# Shaping a nanobody against a bacterial HPt domain

The target was an HPt domain-containing protein from unclassified Gammaproteobacteria. Its binding site was a helical surface where nonpolar residues lay among charged and polar ones.

Target sequence: MINLNYLKTIFGDDQKEINEFLNLFVNSAQKSVQEIEQATQNKNVRLLKFQLHKLKGSAGNSGFVKLADVCQQAEDHIEQQDWTLIARDCLEIKNYILRLENEVAKKSIACS

Starting nanobody, 123 residues: QVQLVESGGGLAKPGGSLRLSCVATGTIENILAMGWYRQAPGKDRELVAEIVAGFLINYADSVKGRFTISRDDAKNAVYLQMSDLKSEDTAVYYCNIEELRSLLDPRETDNYWGQGTRVTVSS

The two are predicted to dock like this:
Amino acid sequence: MINLNYLKTIFGDDQKEINEFLNLFVNSAQKSVQEIEQATQNKNVRLLKFQLHKLKGSAGNSGFVKLADVCQQAEDHIEQQDWTLIARDCLEIKNYILRLENEVAKKSIACS
Amino acid sequence: QVQLVESGGGLAKPGGSLRLSCVATGTIENILAMGWYRQAPGKDRELVAEIVAGFLINYADSVKGRFTISRDDAKNAVYLQMSDLKSEDTAVYYCNIEELRSLLDPRETDNYWGQGTRVTVSS
Repeated sequence: MINLNYLKTIFGDDQKEINEFLNLFVNSAQKSVQEIEQATQNKNVRLLKFQLHKLKGSAGNSGFVKLADVCQQAEDHIEQQDWTLIARDCLEIKNYILRLENEVAKKSIACS
Repeated sequence: QVQLVESGGGLAKPGGSLRLSCVATGTIENILAMGWYRQAPGKDRELVAEIVAGFLINYADSVKGRFTISRDDAKNAVYLQMSDLKSEDTAVYYCNIEELRSLLDPRETDNYWGQGTRVTVSS
């Protein structure tokens, strides 16, 4: 799930900076999940679109293409007003970020 | 290996209350949805209430404002508090838990069903 070759086009071979970036991304993405779940629970379409678009953009810029795709899928389900499908998308996003958090932790240990 | 054990059904008068309980035995790691369905005589099974992805609650229109679904993650349990019961609520009530097979593809799921608990509402 981590595209190291892509991140090296941005940061070079600076593994410490790559790890710091990945930790910041995971932390920000976890906060976005909380906002996305709250917006979905409240059926707040405007806030939900904003948070999904934001997460899609940051995921795409970080090389997490699959995560960006799930965010887009959730945006498409908003247009259908299918709150059950949106909630399923939220769980998929959350699980992706949880797996990413574990991979980032493993890489931090290996590099230290 | 997962079994759902339902309880709390029985006979009630119109306007009465019942609380249904469902407890899962075994381990369910990736719950997509937990909920209650019912099947009245001669009808198809229908959704009554569900909790999707741990946070989104849906009710059938016929039970909104009268029924409340809740969960207890520590016990792997889901509950249905039924109030202001009506004769049309008479049915066998089934617990359902839907588990994801894959964390990254929500289209593949396993469904677990309880044996059902009968609710009869009559004057």

Numbering runs sequentially along each chain, without an antibody numbering scheme. All structures and binding effects described here were computed rather than measured.

Initially, the nanobody's CDR2 loop (Val52, Ala53, Phe55 and Leu56) gathered around target Ala87, and its Asn58 hydrogen-bonded to target Thr84. Leu32 in CDR1 rested on target Arg88, while CDR3 reached along the target from Arg88 to Arg99. Each design was made from, and compared with, the best so far, called the working design.

## F55M

With F55M, the nanobody was predicted to bind more weakly. Its Phe55 had lain against target Glu37, Thr40, Gln41, Ala87 and Cys90, but the methionine version could not be placed reliably. A flexible chain may be a poor substitute for a broad, rigid ring here.

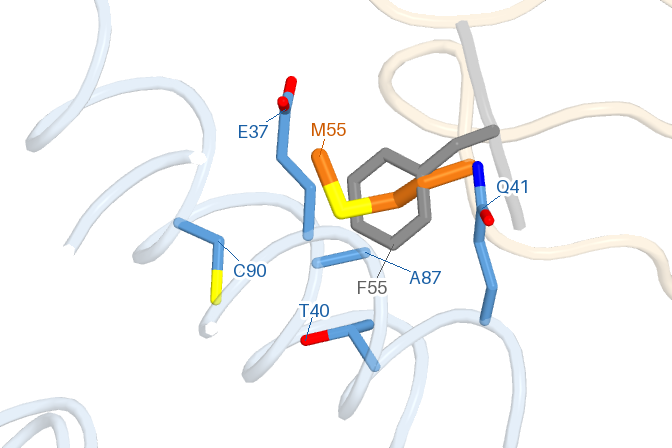
F55M beside target Glu37, Thr40, Gln41, Ala87 and Cys90, with the old side chain gray, the new one orange and target residues blue. Throughout, dashed lines are the polar contacts of just the one model drawn; a bond that most other predictions lack is treated as absent in the text.

## L32F and F55L

The modelled interaction also weakened with L32F and F55L. The pair put a ring where binder Leu32 had touched target Arg88 and removed the ring from CDR2. No dependable binding arrangement emerged, and either mutation could have been responsible.

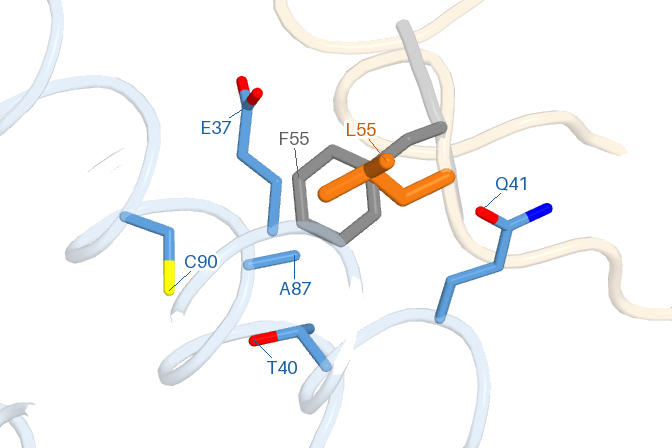
F55L with target Glu37, Thr40, Gln41, Ala87 and Cys90.

## L32R and V52Y

Combining L32R and V52Y gave weaker predicted binding and an uncertain placement. Binder Arg32 might have been repelled by target Arg88, or tyrosine might have been too large where binder Val52 had met target Thr84 and Ala87. The starting sequence remained the working design.

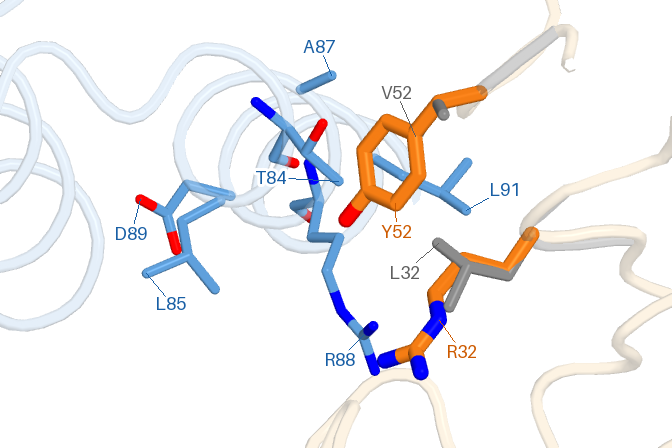
V52Y and L32R laid onto the earlier pose, near target Thr84, Ala87, Arg88 and Leu91.

## L32V

L32V made the modelled interaction much stronger and was carried forward. Binder Val32 kept the contact with target Arg88 and added target Leu91. Binder Glu98 formed a salt bridge with that arginine, although binder Leu100 eased off target Leu91 and binder Pro106 lost its backbone hydrogen bond to target Arg88. The shorter side chain probably let the surrounding loops settle more favorably.

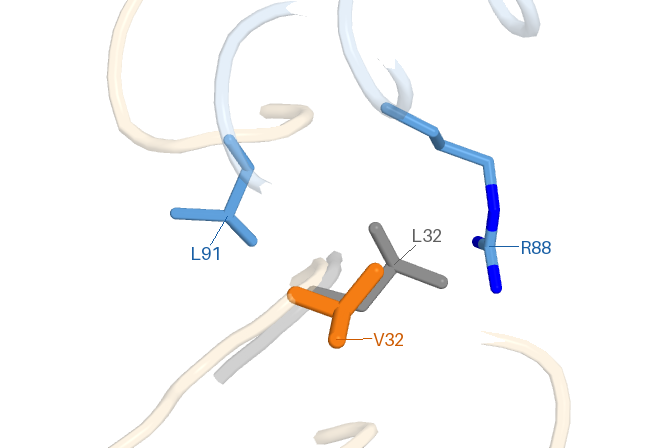
L32V with target Arg88 and Leu91.

## F55I

The F55I design was predicted to bind more weakly than the new working design. Binder Ile55 retained target Thr40 but lost Glu37, Ala87 and Cys90. Neighboring CDR2 residues picked up contacts with target Leu91 and Thr84, apparently too little to replace the ring's coverage.

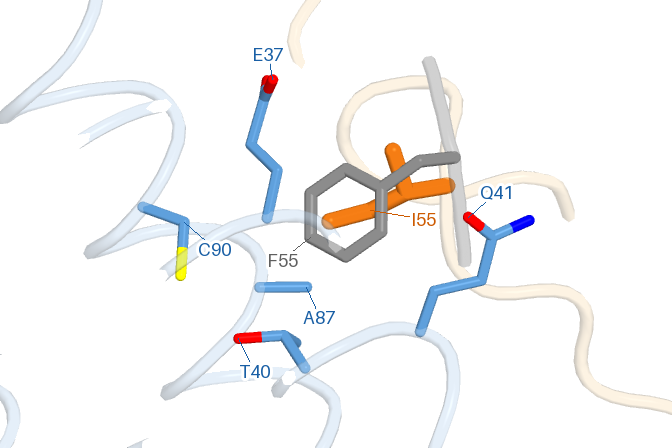
F55I among target Glu37, Thr40, Gln41, Ala87 and Cys90.

## F55G

F55G weakened the modelled interaction greatly, leaving no trustworthy pose. Glycine removed the side chain that had spanned target Glu37, Thr40, Ala87 and Cys90. It may also have loosened the loop.

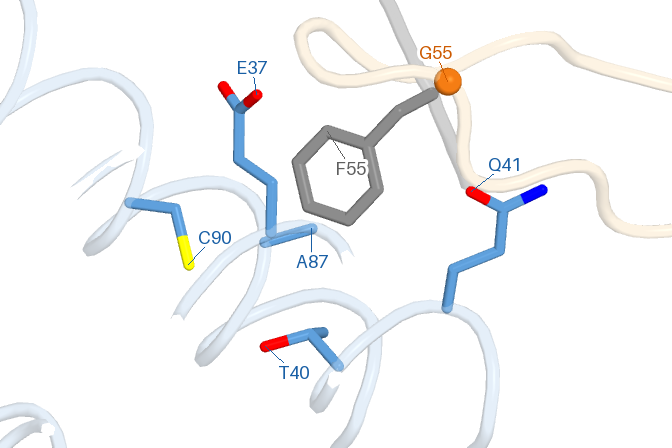
F55G laid onto the earlier pose, facing target Glu37, Thr40, Ala87 and Cys90.

## A53H and F55L

Much weaker binding was predicted for A53H with F55L, and the nanobody's position became uncertain. Histidine may have crowded target Ala87, where binder Ala53 had sat, but its effect could not be separated from the loss of binder Phe55.

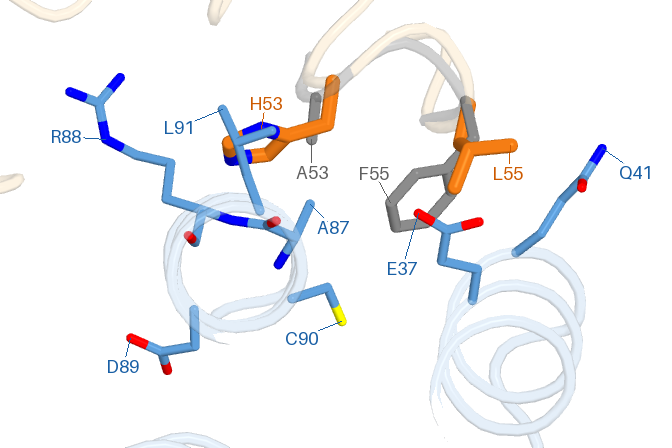
F55L and A53H laid onto the earlier pose, near target Glu37, Ala87, Cys90 and Leu91.

## L56I and P106G

Together, L56I and P106G made the modelled interaction far weaker. Binder Leu56 had contacted target Trp83 and Ala87, and binder Pro106 had touched target Glu92. Altered branching in CDR2 or extra flexibility in CDR3 could have mattered, but there was no reliable complex to inspect.

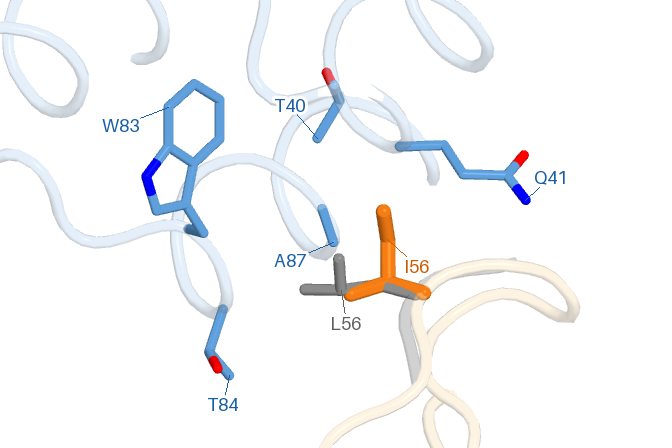
L56I laid onto the earlier pose, beside target Trp83, Thr84 and Ala87.

## P106V and R107Y

The design with P106V and R107Y was predicted to bind more tightly and became the working design. Binder Val106 extended the proline's contact with target Glu92 to Arg88 and Leu91, and its backbone hydrogen-bonded to that arginine. Binder Arg107 had made no lasting contact. Tyrosine there lay against target Leu85 and Arg88, hydrogen-bonding to the Leu85 backbone and to Asp89.

Nearby, binder Leu103 left target Arg99 and gained a backbone hydrogen bond to target Asn95. Tyrosine's ring and hydroxyl plausibly suited this mixed surface, though neither mutation was tested alone.

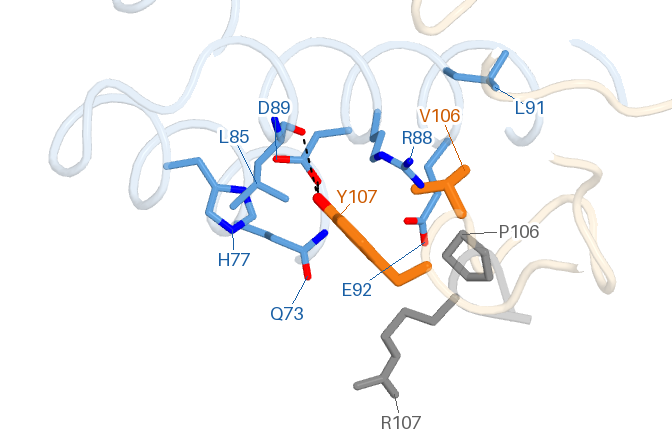
P106V and R107Y with target Leu85, Arg88, Asp89, Leu91 and Glu92.

## L56I and L103M

Pairing L56I with L103M sharply weakened the modelled interaction. Binder Met103 preserved the contacts with target Asn95. Binder Ile56, however, traded target Trp83 for Thr40 and Gln41, while binder Phe55 slipped off target Ala87 and Cys90. A new hydrogen bond from binder Glu50 to target Thr84 did not appear to compensate. Suspicion fell on L56I, present in both this design and an earlier much weaker one, but never isolated.

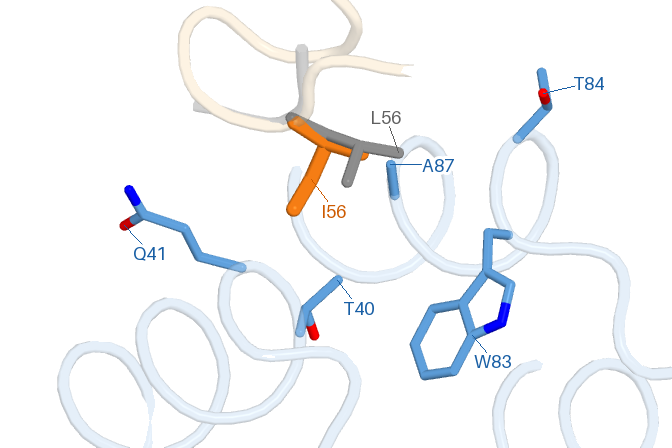
L56I with target Thr40, Gln41, Trp83, Thr84 and Ala87.

## L103F and Y107F

With L103F and Y107F, the nanobody was predicted to bind more weakly. The pose shifted, and binder Phe103 lost hold of target Asn95. Binder Phe107, lacking a hydroxyl, left target Leu85, Arg88 and Asp89 for Glu92. CDR2 also lost some contact with target Ala87 and Cys90. The tyrosine's hydrogen bonds may have helped orient the binder, although the added ring at 103 could also have caused the shift.

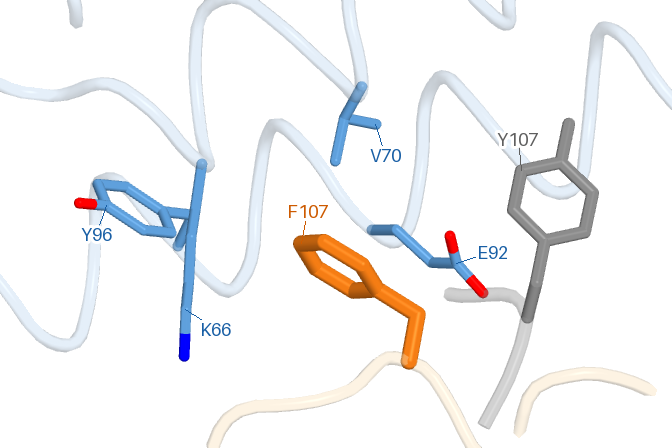
Y107F with the old binder laid onto the new pose, near target Lys66, Val70, Glu92 and Tyr96.

## A53G and D105L

A53G and D105L produced a far weaker modelled interaction with no well-defined pose. Glycine removed the binder methyl group that had met target Ala87 and Leu91. Binder Asp105 had only grazed target Glu92, so lost packing at 53 was a plausible cause, but a change in CDR3 shape remained possible.

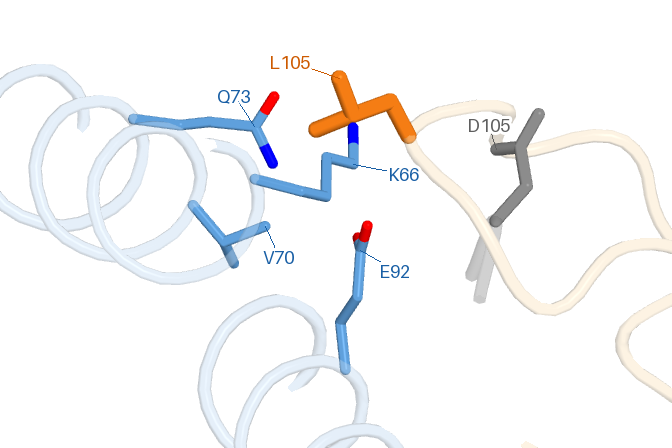
D105L laid onto the earlier pose, near target Lys66, Val70, Gln73 and Glu92.

## L100A and L103P

Tighter binding was predicted for L100A with L103P, and both joined the working design. Binder Leu100 had only brushed target Leu91 and Asn95, and alanine made no persistent contact. Binder Pro103 kept the packing and backbone hydrogen bond with target Asn95, while binder Val106 lost its hydrogen bond to target Arg88. The contacts did not explain the gain, though proline may have stiffened CDR3 in a useful shape.

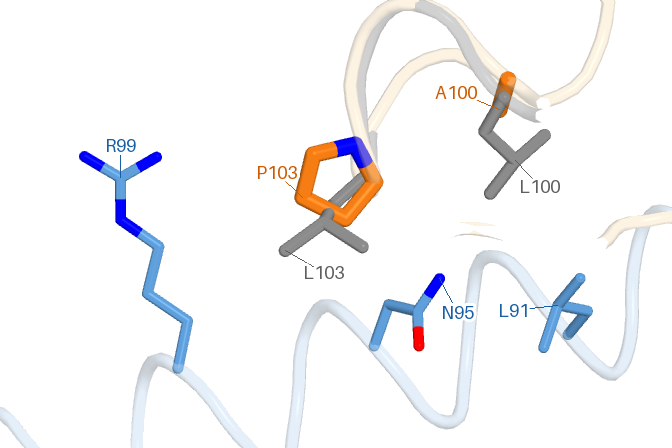
L103P and L100A with target Leu91, Asn95 and Arg99.

## A33S and S102D

A33S and S102D left the modelled interaction essentially unchanged and were not kept. Neither alanine nor serine at binder position 33 engaged the target consistently. Binder Asp102 gained a salt bridge to target Arg99 that serine had lacked, and the backbone of binder Val106 hydrogen-bonded to target Glu92. However, binder Asp105 approached that same glutamate, and repulsion may have offset the gains.

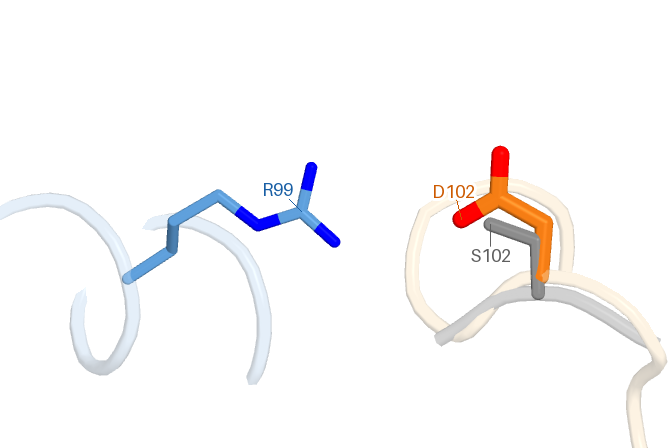
S102D beside target Arg99.

## A53L

A53L alone was predicted to bind much more weakly, and the complex could not be modelled with confidence. Binder Ala53 had sat directly against target Ala87, where leucine probably lacked room. With the paired histidine and glycine results, this suggested a space suited to a methyl group.

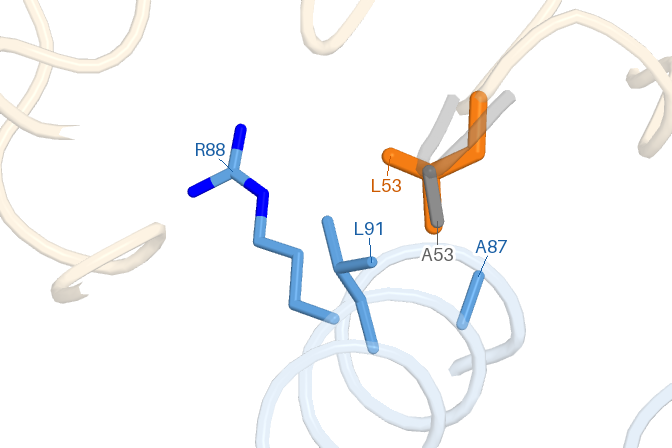
A53L laid onto the earlier pose, against target Ala87, Arg88 and Leu91.

## F55Y and E98Y

The modelled interaction became weaker with F55Y and E98Y. Binder Tyr55 kept target Glu37 and Thr40 and reached Gln41, but lost Ala87 and Cys90. Binder Tyr98 gave up the salt bridge to target Arg88 without a replacement, and binder Leu104 left target Arg99. Either mutation might have outweighed the backbone hydrogen bonds that binder Val106 gained with target Arg88 and Glu92.

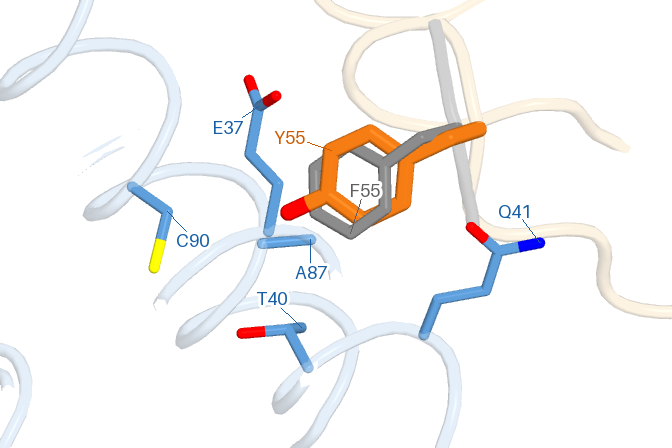
F55Y with target Glu37, Thr40, Gln41, Ala87 and Cys90.

## What this target wants from a binder

The best design carried L32V, L100A, L103P, P106V and R107Y. It had a confidently modelled interface and was predicted to bind much more tightly than the starting nanobody.

Final sequence: QVQLVESGGGLAKPGGSLRLSCVATGTIENIVAMGWYRQAPGKDRELVAEIVAGFLINYADSVKGRFTISRDDAKNAVYLQMSDLKSEDTAVYYCNIEEARSPLDVYETDNYWGQGTRVTVSS

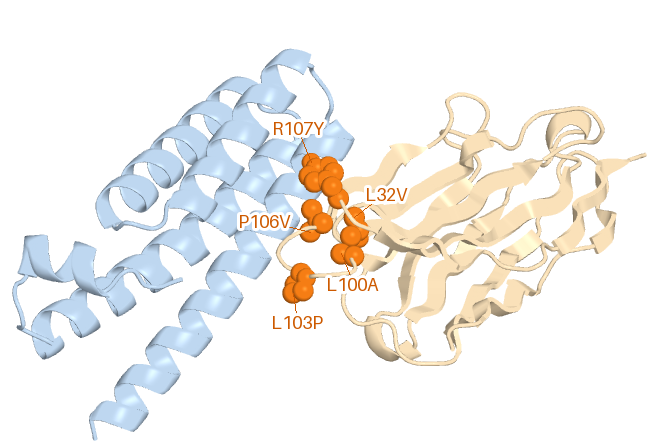
The final complex, with the target pale blue, the binder pale orange and side chains that differ from the start as orange spheres.

The predictions favored a close, largely nonpolar CDR2 fit around target Ala87. This meant phenylalanine at binder position 55, alanine at 53, valine at 52 and leucine at 56 against target Trp83. Binder Asn58 supplied a hydrogen bond to target Thr84, though it was never varied.

Around target Arg88 and Leu91, they favored compact valines at binder positions 32 and 106, glutamate at 98 for the salt bridge, and tyrosine at 107 to hydrogen-bond with target Leu85 and Asp89. Farther along, binder Pro103 and Leu104 covered target Asn95, Tyr96 and Arg99, while alanine sufficed at binder position 100. The CDR3 preferences were less certain because they came from paired mutations or unchanged residues.

The predictions argued most clearly against replacing binder Phe55 with a nonaromatic residue or enlarging binder Ala53. More tentatively, they disfavored isoleucine at binder position 56, large residues at 32, and removing the hydroxyl at 107 or the charge at 98.